# Nanobody substitutions against a Bullifex flavodoxin family protein

Target, a flavodoxin family protein from Bullifex: MQACIVIGGKNKDDQGILAVAKALSKGLESQGHSVDIINAYIDNDKKLTFYDYVIVGSSATTAFGGSIPDVISTFLKRCGQVSGKRCLAFVTKGGLRSQKTLSSLMKIMEQEGMYLKYSEVFKNEASALALGKRLNIERNF

Starting nanobody, numbered sequentially: QVQLVESGGGLVQAGGSLRLSCAASGFTSRIKHSYWYRQAPGKEREWVAAIFVRTGATEYADSVKGRFTISRDNAKNTVYLQMNSLKPEDTAVYYCYVYVGRSYWGQGTQVTVSA

The predicted pose of the binder on its target:
């Protein structure tokens, strides 16, 4: 399968979310999938048209959590046809309200018509790698 | 080291044709997705066409469907845009774009379509 991981962390240089995305990618690649990591701050003209599965990752913009960077919604409005694509939403653990932060991300993805199959709050790279090794992104039969 | 170089632009009358080329060099990883964008004066850059290199699958903006064809020569590491039935509205700088771990843009080639 052709998958991508779109990340929009605290800023363009958020190394924490990048490390989580790389670990998730490595796990998916161990299953034989092709994975691209796309930085929503930098790769803002990238189109998602040819991906079979779209993963979107973010982190909270405040110490308490609950909100995500505007770059995510801006990117998703410009990235081409994503309506009906199977997707996973994740946030990196941060602030006191990681689940509310995740819910904010999921709402934005659903507003673009994306088909959410999974959601996750990742504590660390190890948990992202573990999920990547077992996550089924194949089409349902 | 990494370069994308567009060529084939020029002046053409409405209804005419042009073929753009984008030669890629210096890439150590295989290019998976190649794109053409264009930017008319005073407007935002807009997507025109895309090709998935492995399968040959293509997509086009509505404004160019049926008139433009994207293709690729893997041996030459070159992507083409065949532009037929050109309109004055197609006047723009045309850019090659690829993604290989990060975004790469060519310098652009001017296409001018006169009435």

All structures and statements about binding here come from computation, not from experimental measurement.

## CDR3 and the surface around target D43

Design 1 combined I51->V, A57->V and Y99->K, and scored far below the starting nanobody. No reliable pose was predicted. In CDR2, I51 and A57 had only grazed target F50, whereas Y99 in CDR3 had packed against target D36, I38, D43 and K46 and hydrogen-bonded to the I37 backbone. Losing that ring was a plausible cause, although it was not tested alone.

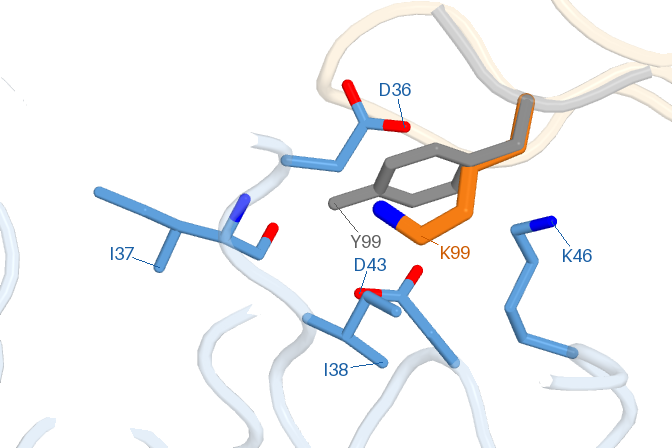
Y99->K laid onto the earlier pose near target D36, I38, D43 and K46, with the old side chain gray, the new one orange and target residues blue. The close-ups each come from a single predicted structure, whose polar contacts are dashed; the text follows the consensus of the predictions, so the two can differ.

Design 2 paired A57->G with Y99->F. The predicted effect was positive, and it became the running best. F99 kept the packing on target D36, I38, D43 and K46 without the hydrogen bond to I37, while G57 stayed marginal to F50. Binder R45 also lost its salt bridge to target D45, so the contacts did not explain the gain.

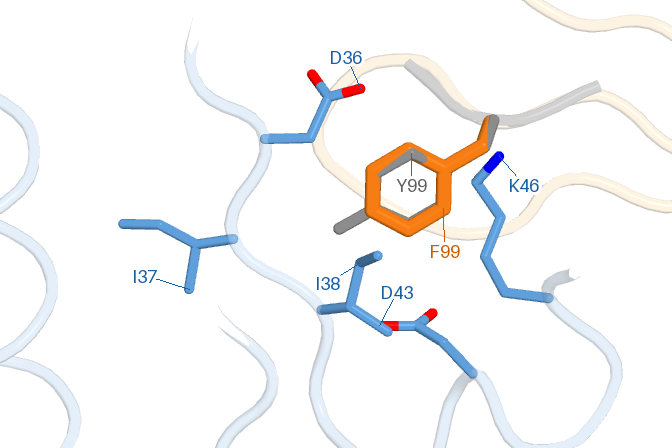
Y99->F beside target D36, I37, I38, D43 and K46.

Design 3, F99->V, scored far below the running best and could not be placed with confidence. Valine is hydrophobic but short, and probably could not span the surface from target D36 to K46 as the ring had.

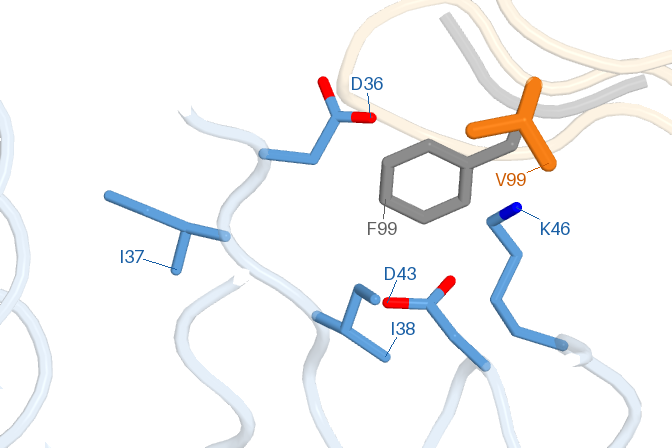
F99->V on the earlier pose, with target D36, I38, D43 and K46.

In design 4, S103->N had a large negative predicted effect, leaving no dependable pose. This CDR3 serine had hydrogen-bonded to target D43 through both its backbone and its side chain. Asparagine can also donate hydrogen bonds, but its longer amide may not have suited the spacing.

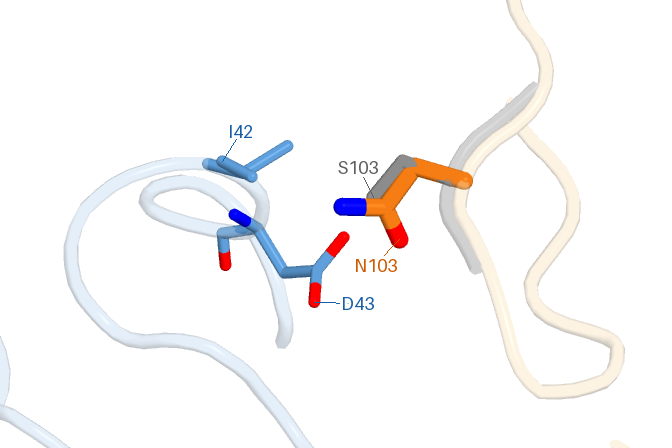
S103->N on the earlier pose, with target I42 and D43.

Design 5 carried S103->A and scored far below the running best, again without a reliable pose. Alanine is essentially serine without the hydroxyl, so small size was not enough. The side-chain hydrogen bond to target D43 appeared to matter.

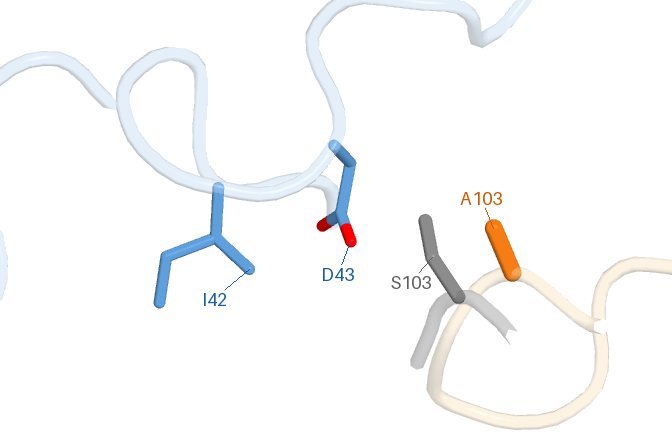
S103->A beside target I42 and D43.

## CDR1 and CDR3 at target D36, K46 and D43

Design 6 joined K32->H with Y97->K. Its predicted effect was strongly negative, and its placement was uncertain. K32 in CDR1 had formed a salt bridge with target D36 and a hydrogen bond with S34, which a shorter, mostly neutral histidine would struggle to keep. In CDR3, a positive charge replaced the ring that had packed on target K46. Either change could have been responsible.

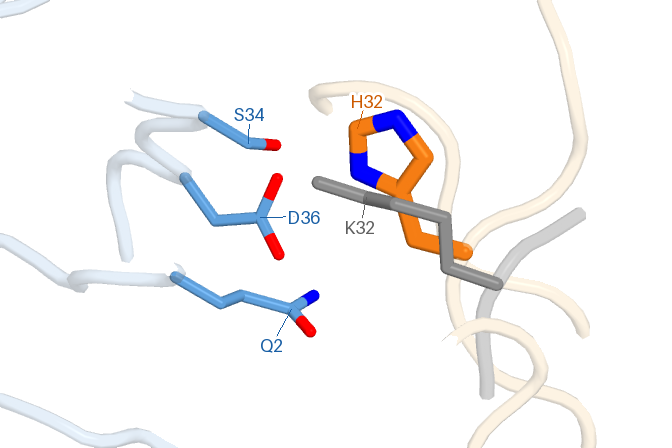
K32->H beside target Q2, S34 and D36.

With G57->D, T58->K and Y97->K, design 7 scored far below the running best and yielded no trustworthy pose. The two CDR2 residues had hardly contacted target F50. Suspicion therefore fell on lysine 97, which might repel target K46, though the new CDR2 charges could also have contributed.

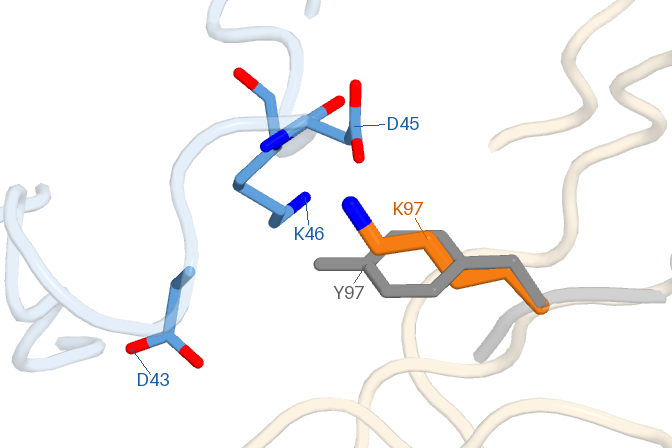
Y97->K on the earlier pose, with target D43, D45 and K46.

Design 8 introduced Y35->F, Y97->H and G101->A, with a large negative predicted effect and no settled pose. Y35 in CDR1 had packed on target K47 and hydrogen-bonded to K46 and the K47 backbone, and phenylalanine lacks its hydroxyl. Histidine offered K46 a smaller, more polar ring, while G101 had only brushed target I37. The three effects could not be separated.

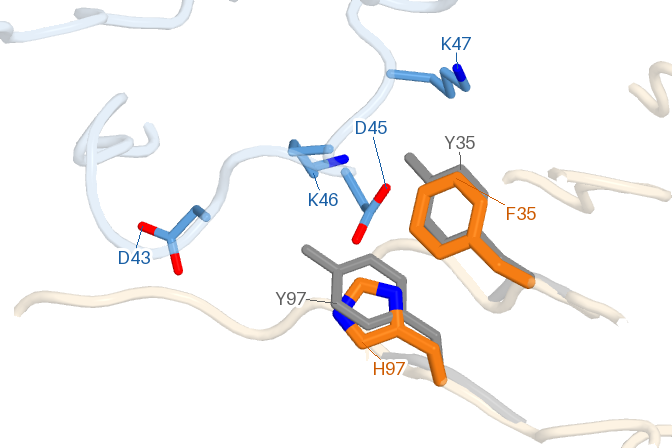
Y35->F and Y97->H on the earlier pose, with target D43, D45, K46 and K47.

S103->V, the only substitution in design 9, scored far below the running best. The complex was not confidently modelled. Like alanine, valine had no hydroxyl to offer target D43, and its branched side chain added bulk beside the carboxylate.

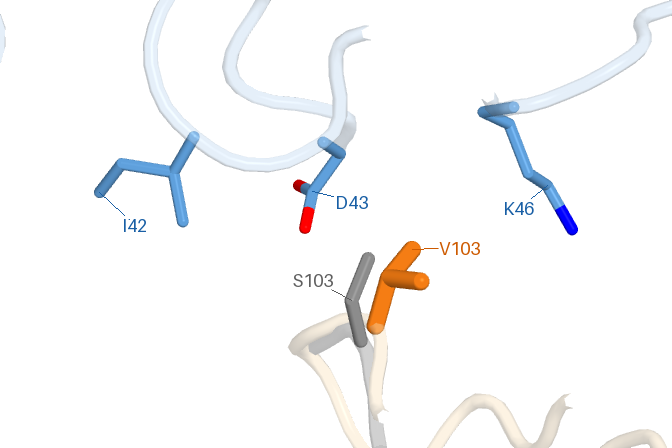
S103->V beside target I42, D43 and K46.

## CDR2 and CDR3 at target Q2, F50 and K46

Design 10 combined F52->L with Y97->F and scored about level with the running best, so neither was kept. In CDR2, L52 still packed on target F50 but no longer on Q2. F97 packed on target K46 as tyrosine had, suggesting that the ring mattered more than the hydroxyl there.

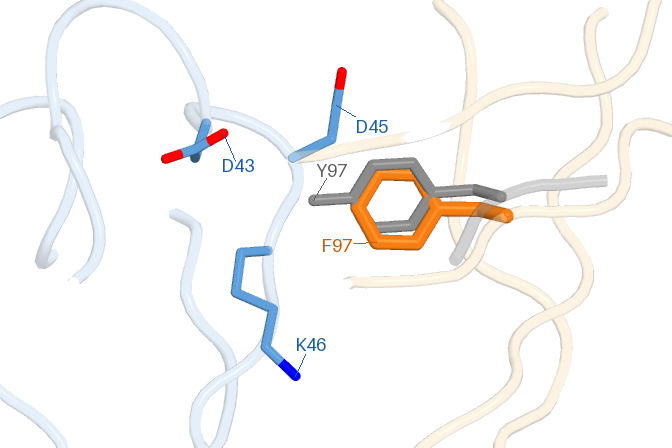
Y97->F beside target D43, D45 and K46.

For design 11, I51->M and Y97->E, the predicted effect was strongly negative, and no credible pose emerged. I51 had been peripheral to target F50. Glutamate might in principle pair with target K46, but it removed the ring and put negative charge near target D43 and D45. The methionine could not be ruled out as a cause.

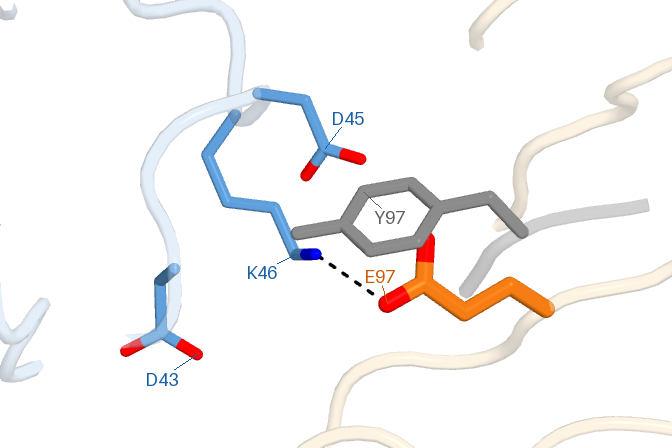
Y97->E beside target D43, D45 and K46.

Design 12 brought together F52->N, F99->Y and R102->Q. It scored above the running best and replaced it. N52 kept the packing on target F50, and its amide hydrogen-bonded to Q2. Y99 added hydrogen bonds to target D43 and the I37 backbone, while Q102, like the arginine, only skimmed D43. Binder H33 also gained a hydrogen bond to target Q2, and binder R45 regained its salt bridge to target D45. No single substitution could be credited.

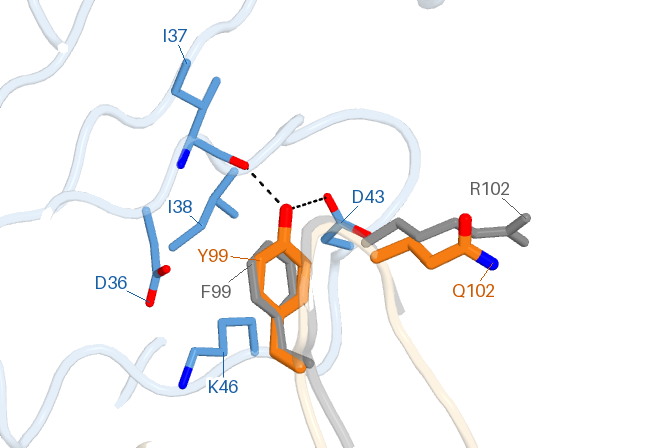
F99->Y and R102->Q beside target D36, I37, I38, D43 and K46.

## The target loop from D43 to F50

Design 13, S103->K, scored far below the running best and lacked a reliable pose. Serine had hydrogen-bonded to target D43. Although lysine complements that residue's charge, it was probably too long for a site that seemed to need a short, precisely placed donor.

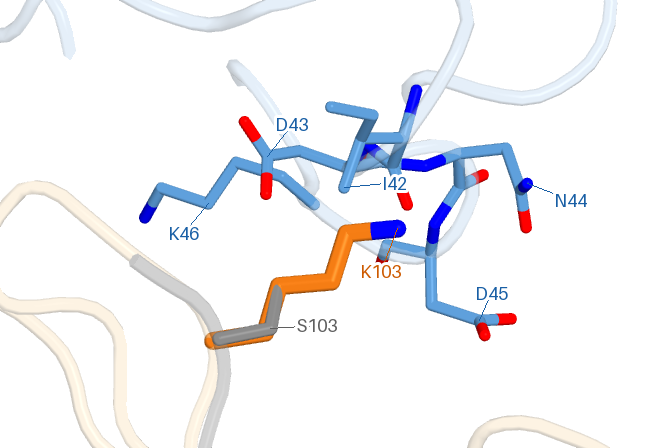
S103->K on the earlier pose, with target I42, D43, N44, D45 and K46.

Design 14 contained Y35->N, I51->L and S103->T. The predicted effect was large and negative, with the binding mode unresolved. Asparagine lacked the reach and ring with which Y35 had engaged target K46 and K47, and I51 had made little contact with F50. Threonine kept a hydroxyl for target D43 but added a methyl group, whose own effect remained unknown.

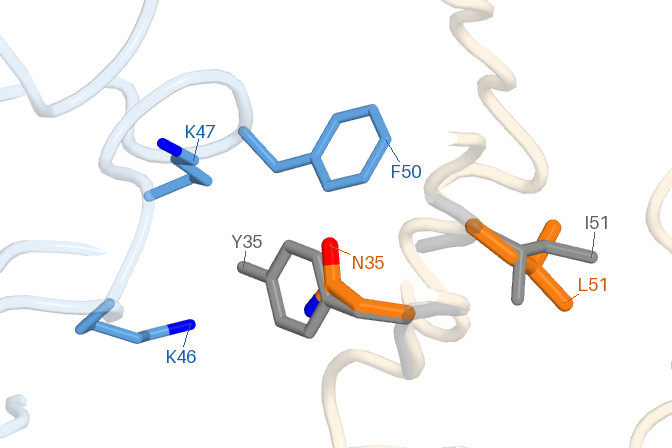
Y35->N and I51->L on the earlier pose, with target K46, K47 and F50.

## The target strands at Q2 and S34 to I38

Design 15 made the single substitution Y99->F, scored above the running best and was carried forward. The ring still packed on target D36, I38, D43 and K46, but the contacts with I37 and the hydrogen bond to D43 disappeared, as did the bond from binder N52 to target Q2. The tyrosine's hydrogen bonds may not have repaid the cost of removing its hydroxyl from water. This also suggested that design 12 owed its gain to N52, Q102 or both.

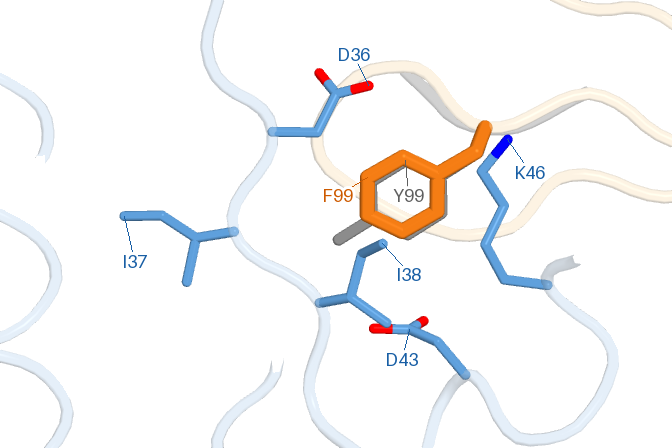
Y99->F beside target D36, I37, I38, D43 and K46.

In design 16, R54->K and F99->Y had a negative predicted effect. R54 in CDR2 had packed on target Q2 and formed a salt bridge with target D52. Lysine kept the charge but lost the bridge and scarcely reached Q2. Y99 recovered its hydrogen bonds to target I37 and D43, but tyrosine alone had already scored below phenylalanine, so the lysine's share was unclear.

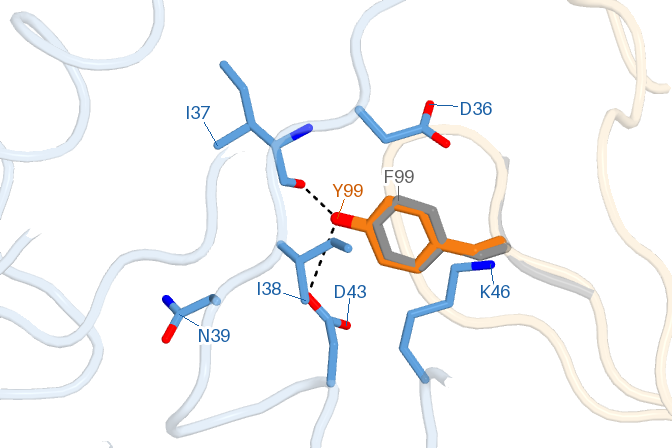
F99->Y beside target D36, I37, I38, N39, D43 and K46.

Design 17 combined K32->R, G57->A and F99->Y, and scored far below the running best. R32 kept the salt bridge to target D36 but packed on S34 instead of hydrogen-bonding to it. A57 packed on target F50, and Y99 again bonded to I37 and D43. These modest contact changes did not account for so large a drop.

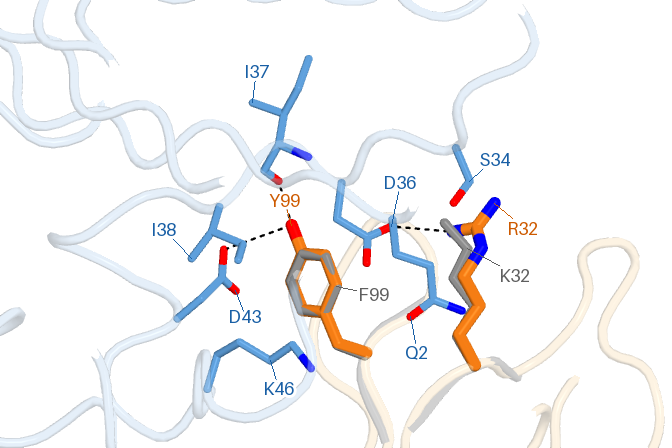
F99->Y and K32->R beside target Q2, S34, D36, I37, I38, D43 and K46.

## The resulting interface

Design 15 was the overall best. With F52->N, A57->G, Y99->F and R102->Q, it scored far above the starting nanobody and had a confidently predicted interface.

Its sequence: QVQLVESGGGLVQAGGSLRLSCAASGFTSRIKHSYWYRQAPGKEREWVAAINVRTGGTEYADSVKGRFTISRDNAKNTVYLQMNSLKPEDTAVYYCYVFVGQSYWGQGTQVTVSA

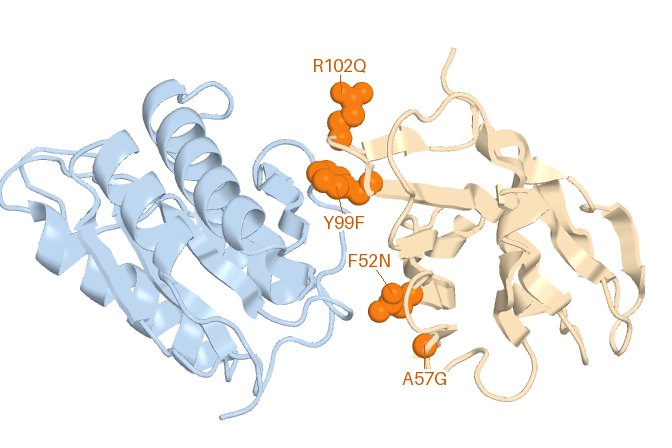
The whole final complex, with the target pale blue, the binder pale orange and side chains that differ from the start as orange spheres.

The predictions favored an aromatic ring at binder position 99 across target D36, I38, D43 and K46, with phenylalanine ahead of tyrosine, and serine at 103 to hydrogen-bond to D43. Less directly, they supported tyrosine or phenylalanine at 97 against target K46, tyrosine at 35 for K46 and K47, lysine at 32 for S34 and D36, and arginine at 54 for Q2 and D52. N52, G57 and Q102 were favored only in combinations.

The remaining modelled contacts came from positions never varied. Binder H33, A50 and E59 packed around target F50, while framework Y37, R45, W47 and W105 engaged target D45 or K47.

The predictions argued most clearly against valine at 99 and against asparagine, alanine, valine or lysine at 103. Every design with a charged residue or histidine at 97, or without tyrosine at 35, also scored far lower, though always alongside other substitutions. Overall, they favored aromatic packing and a closely fitted serine over simply adding opposite charges or more hydrogen bonds.